Q: What surface of the target does this antibody Fv cover?

A: Mainly strands and connecting loops of a HicA-family addiction module toxin from Bacteroidota. Every structure and outcome here comes from computed models, not measurement.

Q: The target sequence is: MVKSSEFHRSIRKKGKKRGWYWTKESEGSHRIYKDKNGIRYPVPYHGAKEMDEGLRKKIIRDMELE

The starting Fv, numbered sequentially along each chain, is: VH: EVQLVQSGAEVKKPGASVKVSCKASGYGFTSYSYHWVRQAPGQGLEWIGGIIPKLGQTIYRRKFQGRVTMTADTSTSTVYMELSSLRSEDTAVYYCARIHLNAFDYWGQGTLVTVSS VL: DVQVTQSPSSLSASVGDRVTITCRSSQSLRYDNGKNILSWYLHKPGKAPQLLIYEASKRASGVPDRFSGSGSGTDFTLTISSLQPEDFATYYCMQILIDPYTFGQGTKVEIK

The two are predicted to dock like this:
């Protein structure tokens, strides 16, 4: 299982082709990411809590993190 | 070849609404966000807001919140901006543009909207 | 909101001159992967704006190499190494890192 904070740190490395970056903006518990085409994707952030595996896989698929 | 082709010039009275279209040709309409920028006579460029057609999400500059609506029609690869409660200071050339490479890489030709009594 | 302040507001120059335009942001425009989300545009009357520089220093496709961008964080520069007749225009910098997206006020480059 991957902690929320660890997953968020990995987005930059795994999302290089799309150019994902954290905008420093949040909506509730979600950090707002944008890619090089201006697409927004909100990703839940819960610090050291473990991420649900289904949610993590969905986000990886949607953001093309591999 | 990517082109953004906008609807023609409009003349409106104060209080009316205007809807400008921007048709994207080329590949990958839903891969980009589309934005509206205007230039009033003698003024610089001003970002109004944008739409992400894939997600149906919009982001508006605060001063236009409540007067602007942006929509997209993926079947025609077209984005729209509607501005209501027009005032004389809304007279401007309105551009659509898309984001790629963290910049506005392609722009429409512009649509002059004139608001006069 | 992020303020983007451009200088000078206007300048007069001759063909062949080196021209430098600066852009200062009230907040850093560098994000998590080290890229600076600042772009430069050329705008002529009656025409759409044209992208010159993206990510602070990268030339857009088809842009002559006399145009270069530099800078990081809050301070950015557009340089035209040898001004050509077609370069008389208004130049804008813009940030799209932080909502709302903001342009500089513009720099009009006029023939002397």

Call the running best the template. Heavy-chain Leu101 makes a backbone hydrogen bond with target Lys36. Would p.Leu101Asn bind better or worse?

A: Neither; the prediction is about the same. The bond persists, probably because it needs no particular side chain.

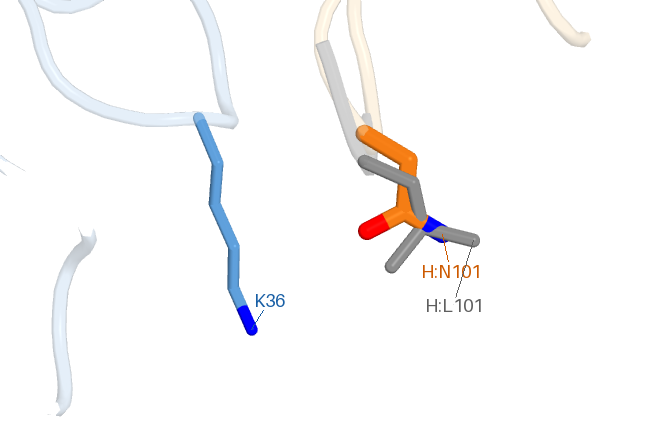
Heavy-chain p.Leu101Asn beside target Lys36, with the old side chain gray, the new orange and the target blue. Here and below, any dashes link polar atoms that lie close in one sampled model; the description keeps to bonds found in a majority of the models.

Q: Heavy-chain Gln57 hydrogen-bonds to target Arg40. What is the predicted binding consequence of p.Gln57Lys?

A: None. Lysine forms a salt bridge with target Glu27 instead, while heavy-chain Ile59 leaves target Arg40, perhaps an even trade.

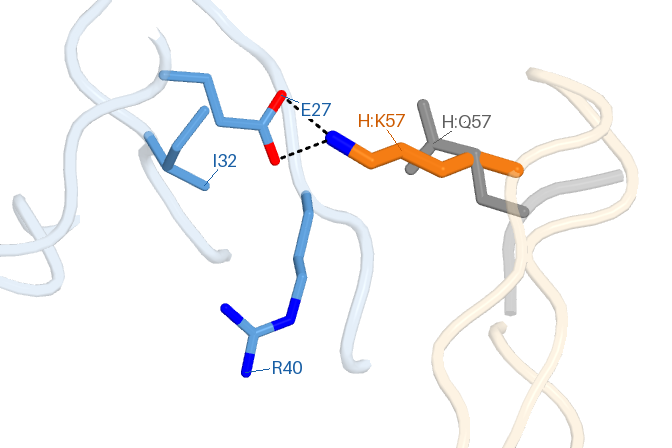
Heavy-chain p.Gln57Lys with target Glu27, Ile32 and Arg40.

Q: Heavy-chain Ile99 rests against target Asn37 and Gly38, and light-chain Tyr101 hydrogen-bonds to target Lys34. What happens to affinity with heavy-chain p.Ile99Leu and p.Leu101Asn plus light-chain p.Tyr101Phe?

A: Predicted affinity holds steady. Leucine keeps the packing and asparagine adds bonds to target Lys36 and Asn37, possibly offsetting those lost at light-chain 101 and heavy-chain His100.

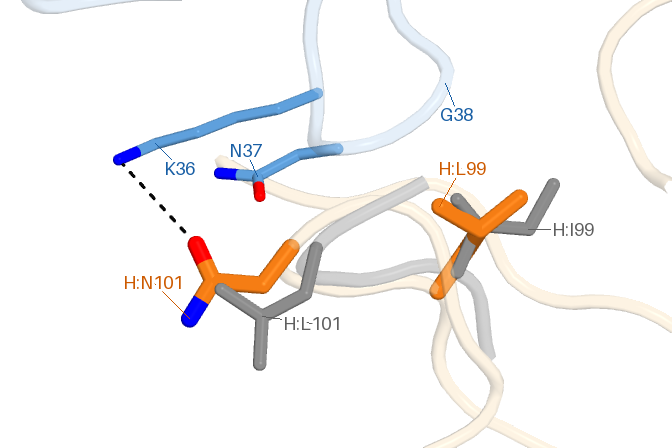
Heavy-chain p.Ile99Leu and p.Leu101Asn with target Lys36, Asn37 and Gly38.

Q: Heavy-chain Asn102 lies against target Lys36, their backbones bonded. Would p.Asn102Asp bind better or worse?

A: About the same, as modelled. Both contacts survive, but the acid forms no salt bridge with that lysine, and gains elsewhere make no clear difference.

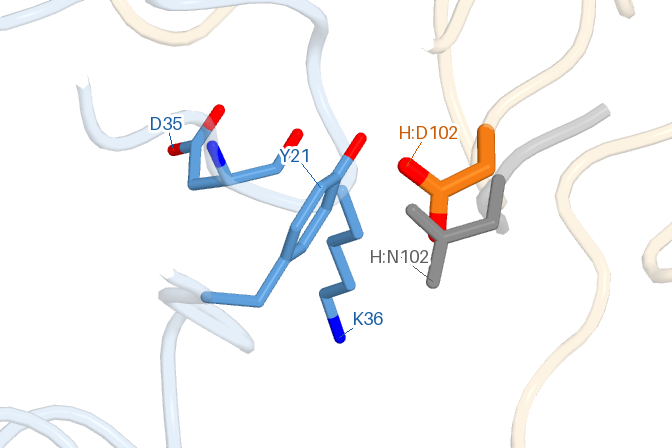
Heavy-chain p.Asn102Asp with target Tyr21, Asp35 and Lys36.

Q: Light-chain Asp32 only grazes target Arg12 and Trp22. A verdict on the predicted effect of p.Asp32Arg?

A: Decline. This candidate cannot be placed reliably, though repulsion from target Arg12 is a plausible cause.

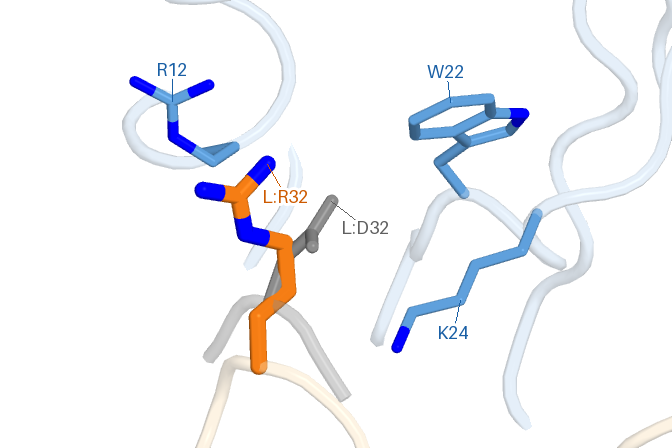
Light-chain p.Asp32Arg with target Arg12, Trp22 and Lys24.

Q: Heavy-chain His100 hydrogen-bonds to target Asn37. What happens to affinity when p.His100Glu joins heavy-chain p.Gln57Tyr and p.Ile99Ala, at the contacts with target Arg40, Asn37 and Gly38?

A: Predicted affinity falls sharply, and the new contacts are uncertain. Lost support around target Asn37 could explain it, but no single swap can be blamed.

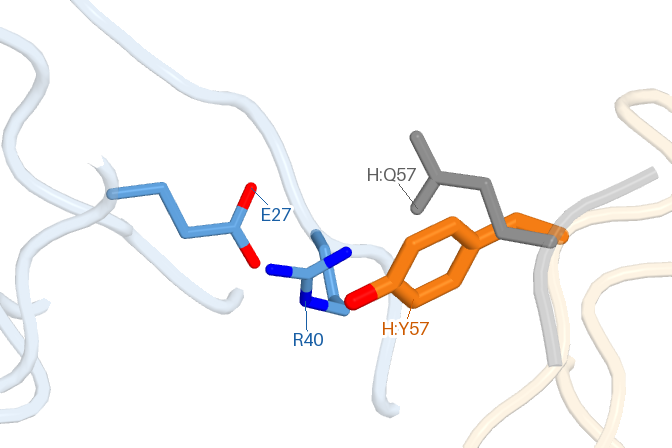
Heavy-chain p.Gln57Tyr, overlaid on the template's pose, with target Glu27 and Arg40.

Q: Would heavy-chain p.Gln57Lys, p.His100Glu and p.Leu101Tyr together bind better or worse? The old residues bond to target Arg40, Asn37 and Lys36, respectively.

A: Worse than the template, by prediction, with no dependable pose. This candidate and the last share the glutamate, making it a suspect without isolating it.

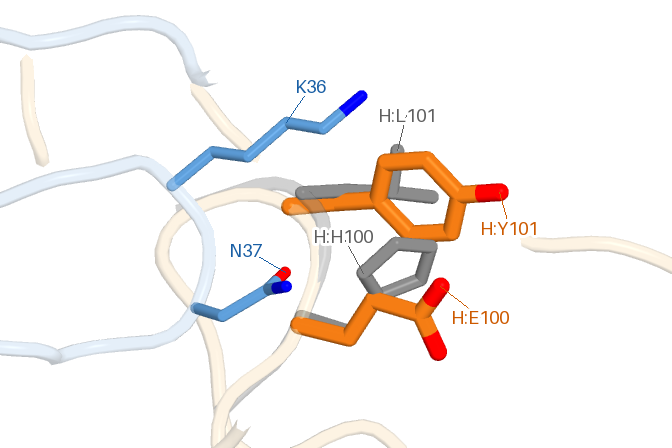
Heavy-chain p.Leu101Tyr and p.His100Glu with target Lys36 and Asn37.

Q: Heavy-chain Lys54 has no consistent target contact. A verdict on the predicted effect of p.Lys54Arg?

A: Improvement. Arginine bonds to the backbone of target Asp62, and heavy-chain Leu55 settles against target Tyr41 and Asp62. Arginine's broad hydrogen-bonding tip apparently outweighs its closeness to positively charged target Arg18. This candidate replaces the start as the template.

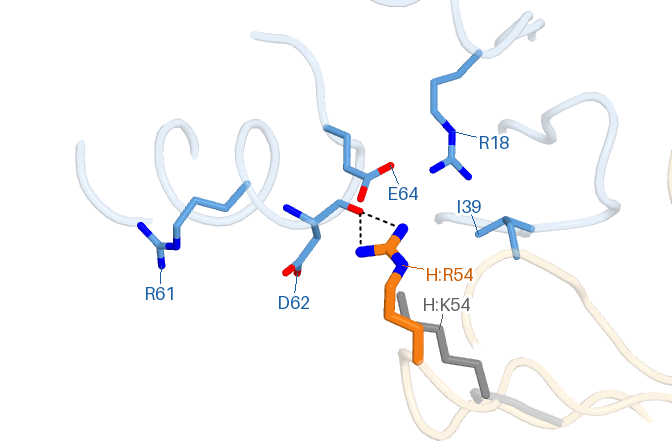
Heavy-chain p.Lys54Arg with target Arg18, Asp62 and Glu64.

Q: Light-chain Leu97 touches target Tyr21, and light-chain Asp99 makes a backbone bond to the similarly charged target Glu25. What happens to affinity with p.Leu97Lys and p.Asp99Asn there, plus heavy-chain p.Asn102Thr beside target Lys36?

A: Computed affinity falls steeply, leaving no trustworthy pose. A charge in place of nonpolar packing may be costly, but the swaps cannot be separated.

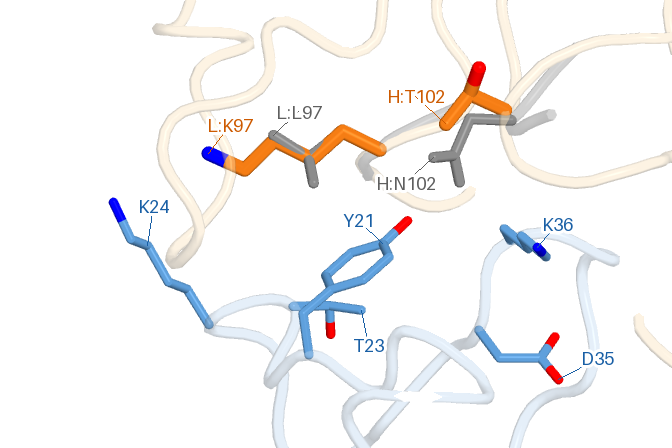
Heavy-chain p.Asn102Thr and light-chain p.Leu97Lys, overlaid on the template's pose, with target Tyr21, Thr23 and Lys36.

Q: Heavy-chain Ser33 bonds to the backbone of target Asn37 and Gly38, while light-chain Tyr31 and Leu97 contact target Tyr21. Would heavy-chain p.Ser33Ala with light-chain p.Tyr31Met and p.Leu97Val bind better or worse?

A: Far better, in the prediction, and all three enter the template. Methionine and valine keep the Tyr21 packing, and valine adds contact with target Thr23 and a backbone bond to target Lys34. Light-chain Arg30, Asp32 and Asn33 engage target Lys24, Trp22 and Tyr21, respectively. A closer light-chain fit seems to outweigh losing the serine's side-chain bonds and links to target Asp62 and Arg12.

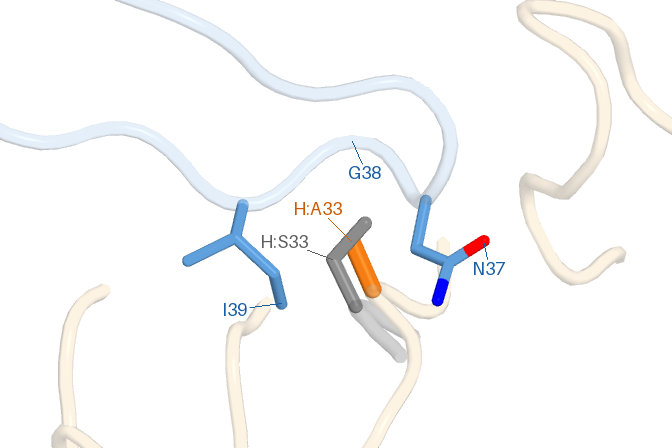
Heavy-chain p.Ser33Ala with target Asn37, Gly38 and Ile39.

Q: Light-chain Ile96 bonds through its backbone to target Lys34. A verdict on the predicted effect of p.Ile96Asn?

A: None. Asparagine keeps that bond, suggesting the side chain matters little. Isoleucine stays.

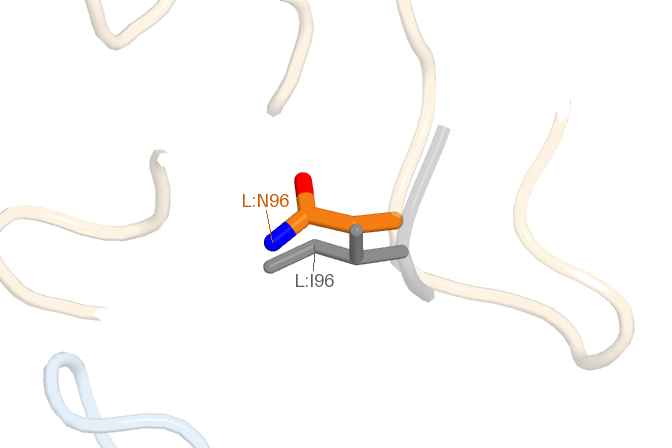
Light-chain p.Ile96Asn, with no target residue near enough to draw.

Q: Light-chain Val97 contacts target Tyr21, Thr23 and Lys34. What happens to affinity with p.Val97Leu?

A: Modelled affinity falls. Leucine keeps only Tyr21, and light-chain bonds to target Lys24 and Trp22 disappear. The longer side chain probably holds the neighboring loop away, so valine stays.

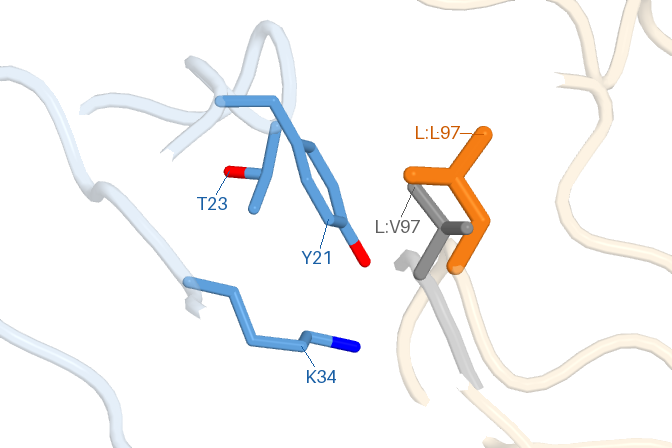
Light-chain p.Val97Leu with target Tyr21, Thr23 and Lys34.

Q: Heavy-chain Arg54 now forms a salt bridge with target Glu64, near target Arg18. Would p.Arg54Asp bind better or worse?

A: Worse, as predicted. Aspartate finds no lasting contact, and light-chain Asp99 loses a salt bridge with target Lys34. A short acid likely suits target Asp62 and Glu64 poorly.

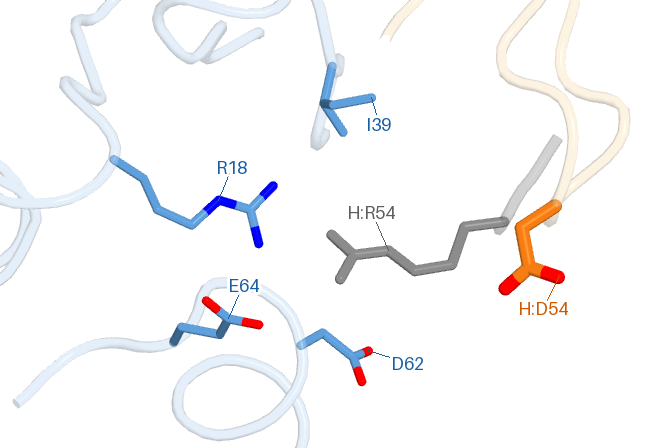
Heavy-chain p.Arg54Asp with target Arg18, Asp62 and Glu64.

Q: Heavy-chain Ala33 pairs backbones with target Asn37 and touches target Gly38. A verdict on the predicted effect of p.Ala33Ser?

A: Improvement. The hydroxyl again bonds to the backbone of both residues, and heavy-chain Arg54 regains target Asp62. The earlier gain thus appears to come from the light-chain swaps, despite alanine. Serine returns to the template.

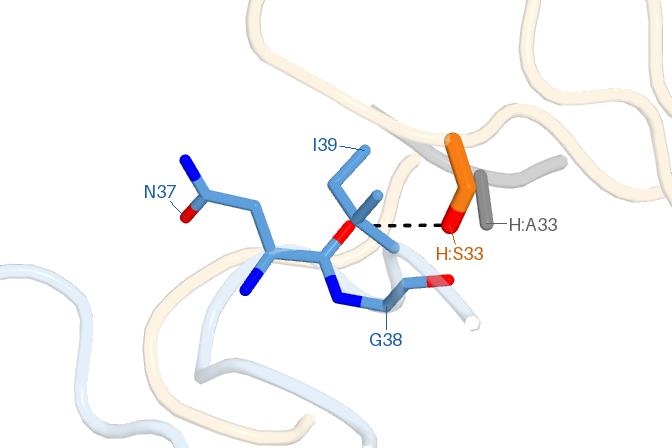
Heavy-chain p.Ala33Ser with target Asn37, Gly38 and Ile39.

Q: Heavy-chain Ser33 holds target Asn37 and Gly38, while heavy-chain Arg54 and Leu55 cover target Tyr41, Asp62 and Glu64. What happens to affinity with p.Ser33Arg, p.Arg54Trp and p.Leu55Phe together?

A: Expected affinity drops sharply. The placement is unreliable, so crowding by three bulkier side chains is only an inference.

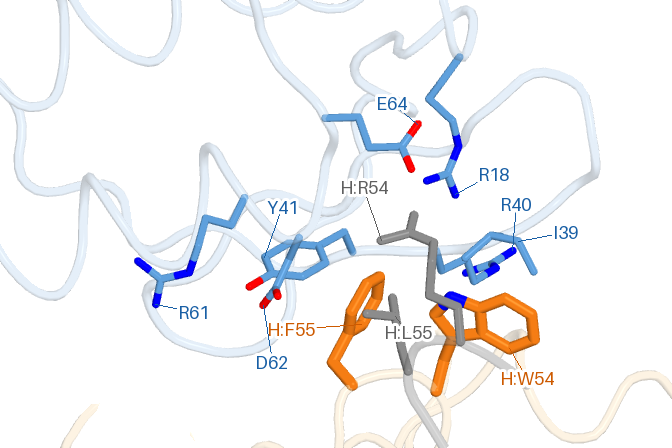
Heavy-chain p.Leu55Phe and p.Arg54Trp with target Arg18, Tyr41, Asp62 and Glu64.

Q: Which candidate ranks best overall?

A: The one carrying heavy-chain p.Lys54Arg with light-chain p.Tyr31Met and p.Leu97Val, predicted to bind far better than the start: VH: EVQLVQSGAEVKKPGASVKVSCKASGYGFTSYSYHWVRQAPGQGLEWIGGIIPRLGQTIYRRKFQGRVTMTADTSTSTVYMELSSLRSEDTAVYYCARIHLNAFDYWGQGTLVTVSS VL: DVQVTQSPSSLSASVGDRVTITCRSSQSLRMDNGKNILSWYLHKPGKAPQLLIYEASKRASGVPDRFSGSGSGTDFTLTISSLQPEDFATYYCMQIVIDPYTFGQGTKVEIK

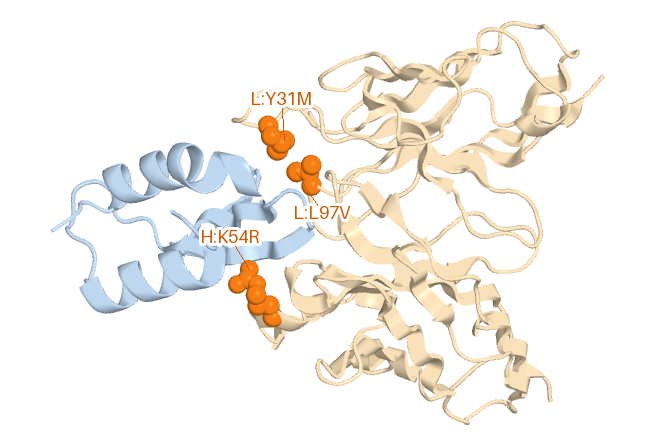
The final complex, target pale blue and binder pale orange, with side chains that differ from the start as orange spheres.

Q: What does this target want from a binder?

A: On the heavy chain, the predictions favor a small hydroxyl at 33 for the backbone of target Asn37 and Gly38, and arginine at 54 for target Asp62 and Glu64. Heavy-chain Ile99 and His100 also support target Asn37.

On the light chain, they favor compact, nonpolar valine at 97 against target Tyr21 and Thr23. Light-chain Met31 shares that patch, though its own contribution is never isolated, and light-chain Asp32 and Asp99 pair with the target's positive charges. Heavy-chain 101 and 102 and light-chain 96 bond through their backbones and tolerate the single swaps tried.

The predictions disfavor arginine at light-chain 32, leucine at light-chain 97, alanine at heavy-chain 33 and aspartate at heavy-chain 54. Glutamate at heavy-chain 100, lysine at light-chain 97 and extra bulk at heavy-chain 33, 54 and 55 also look risky, though only combined swaps implicate them.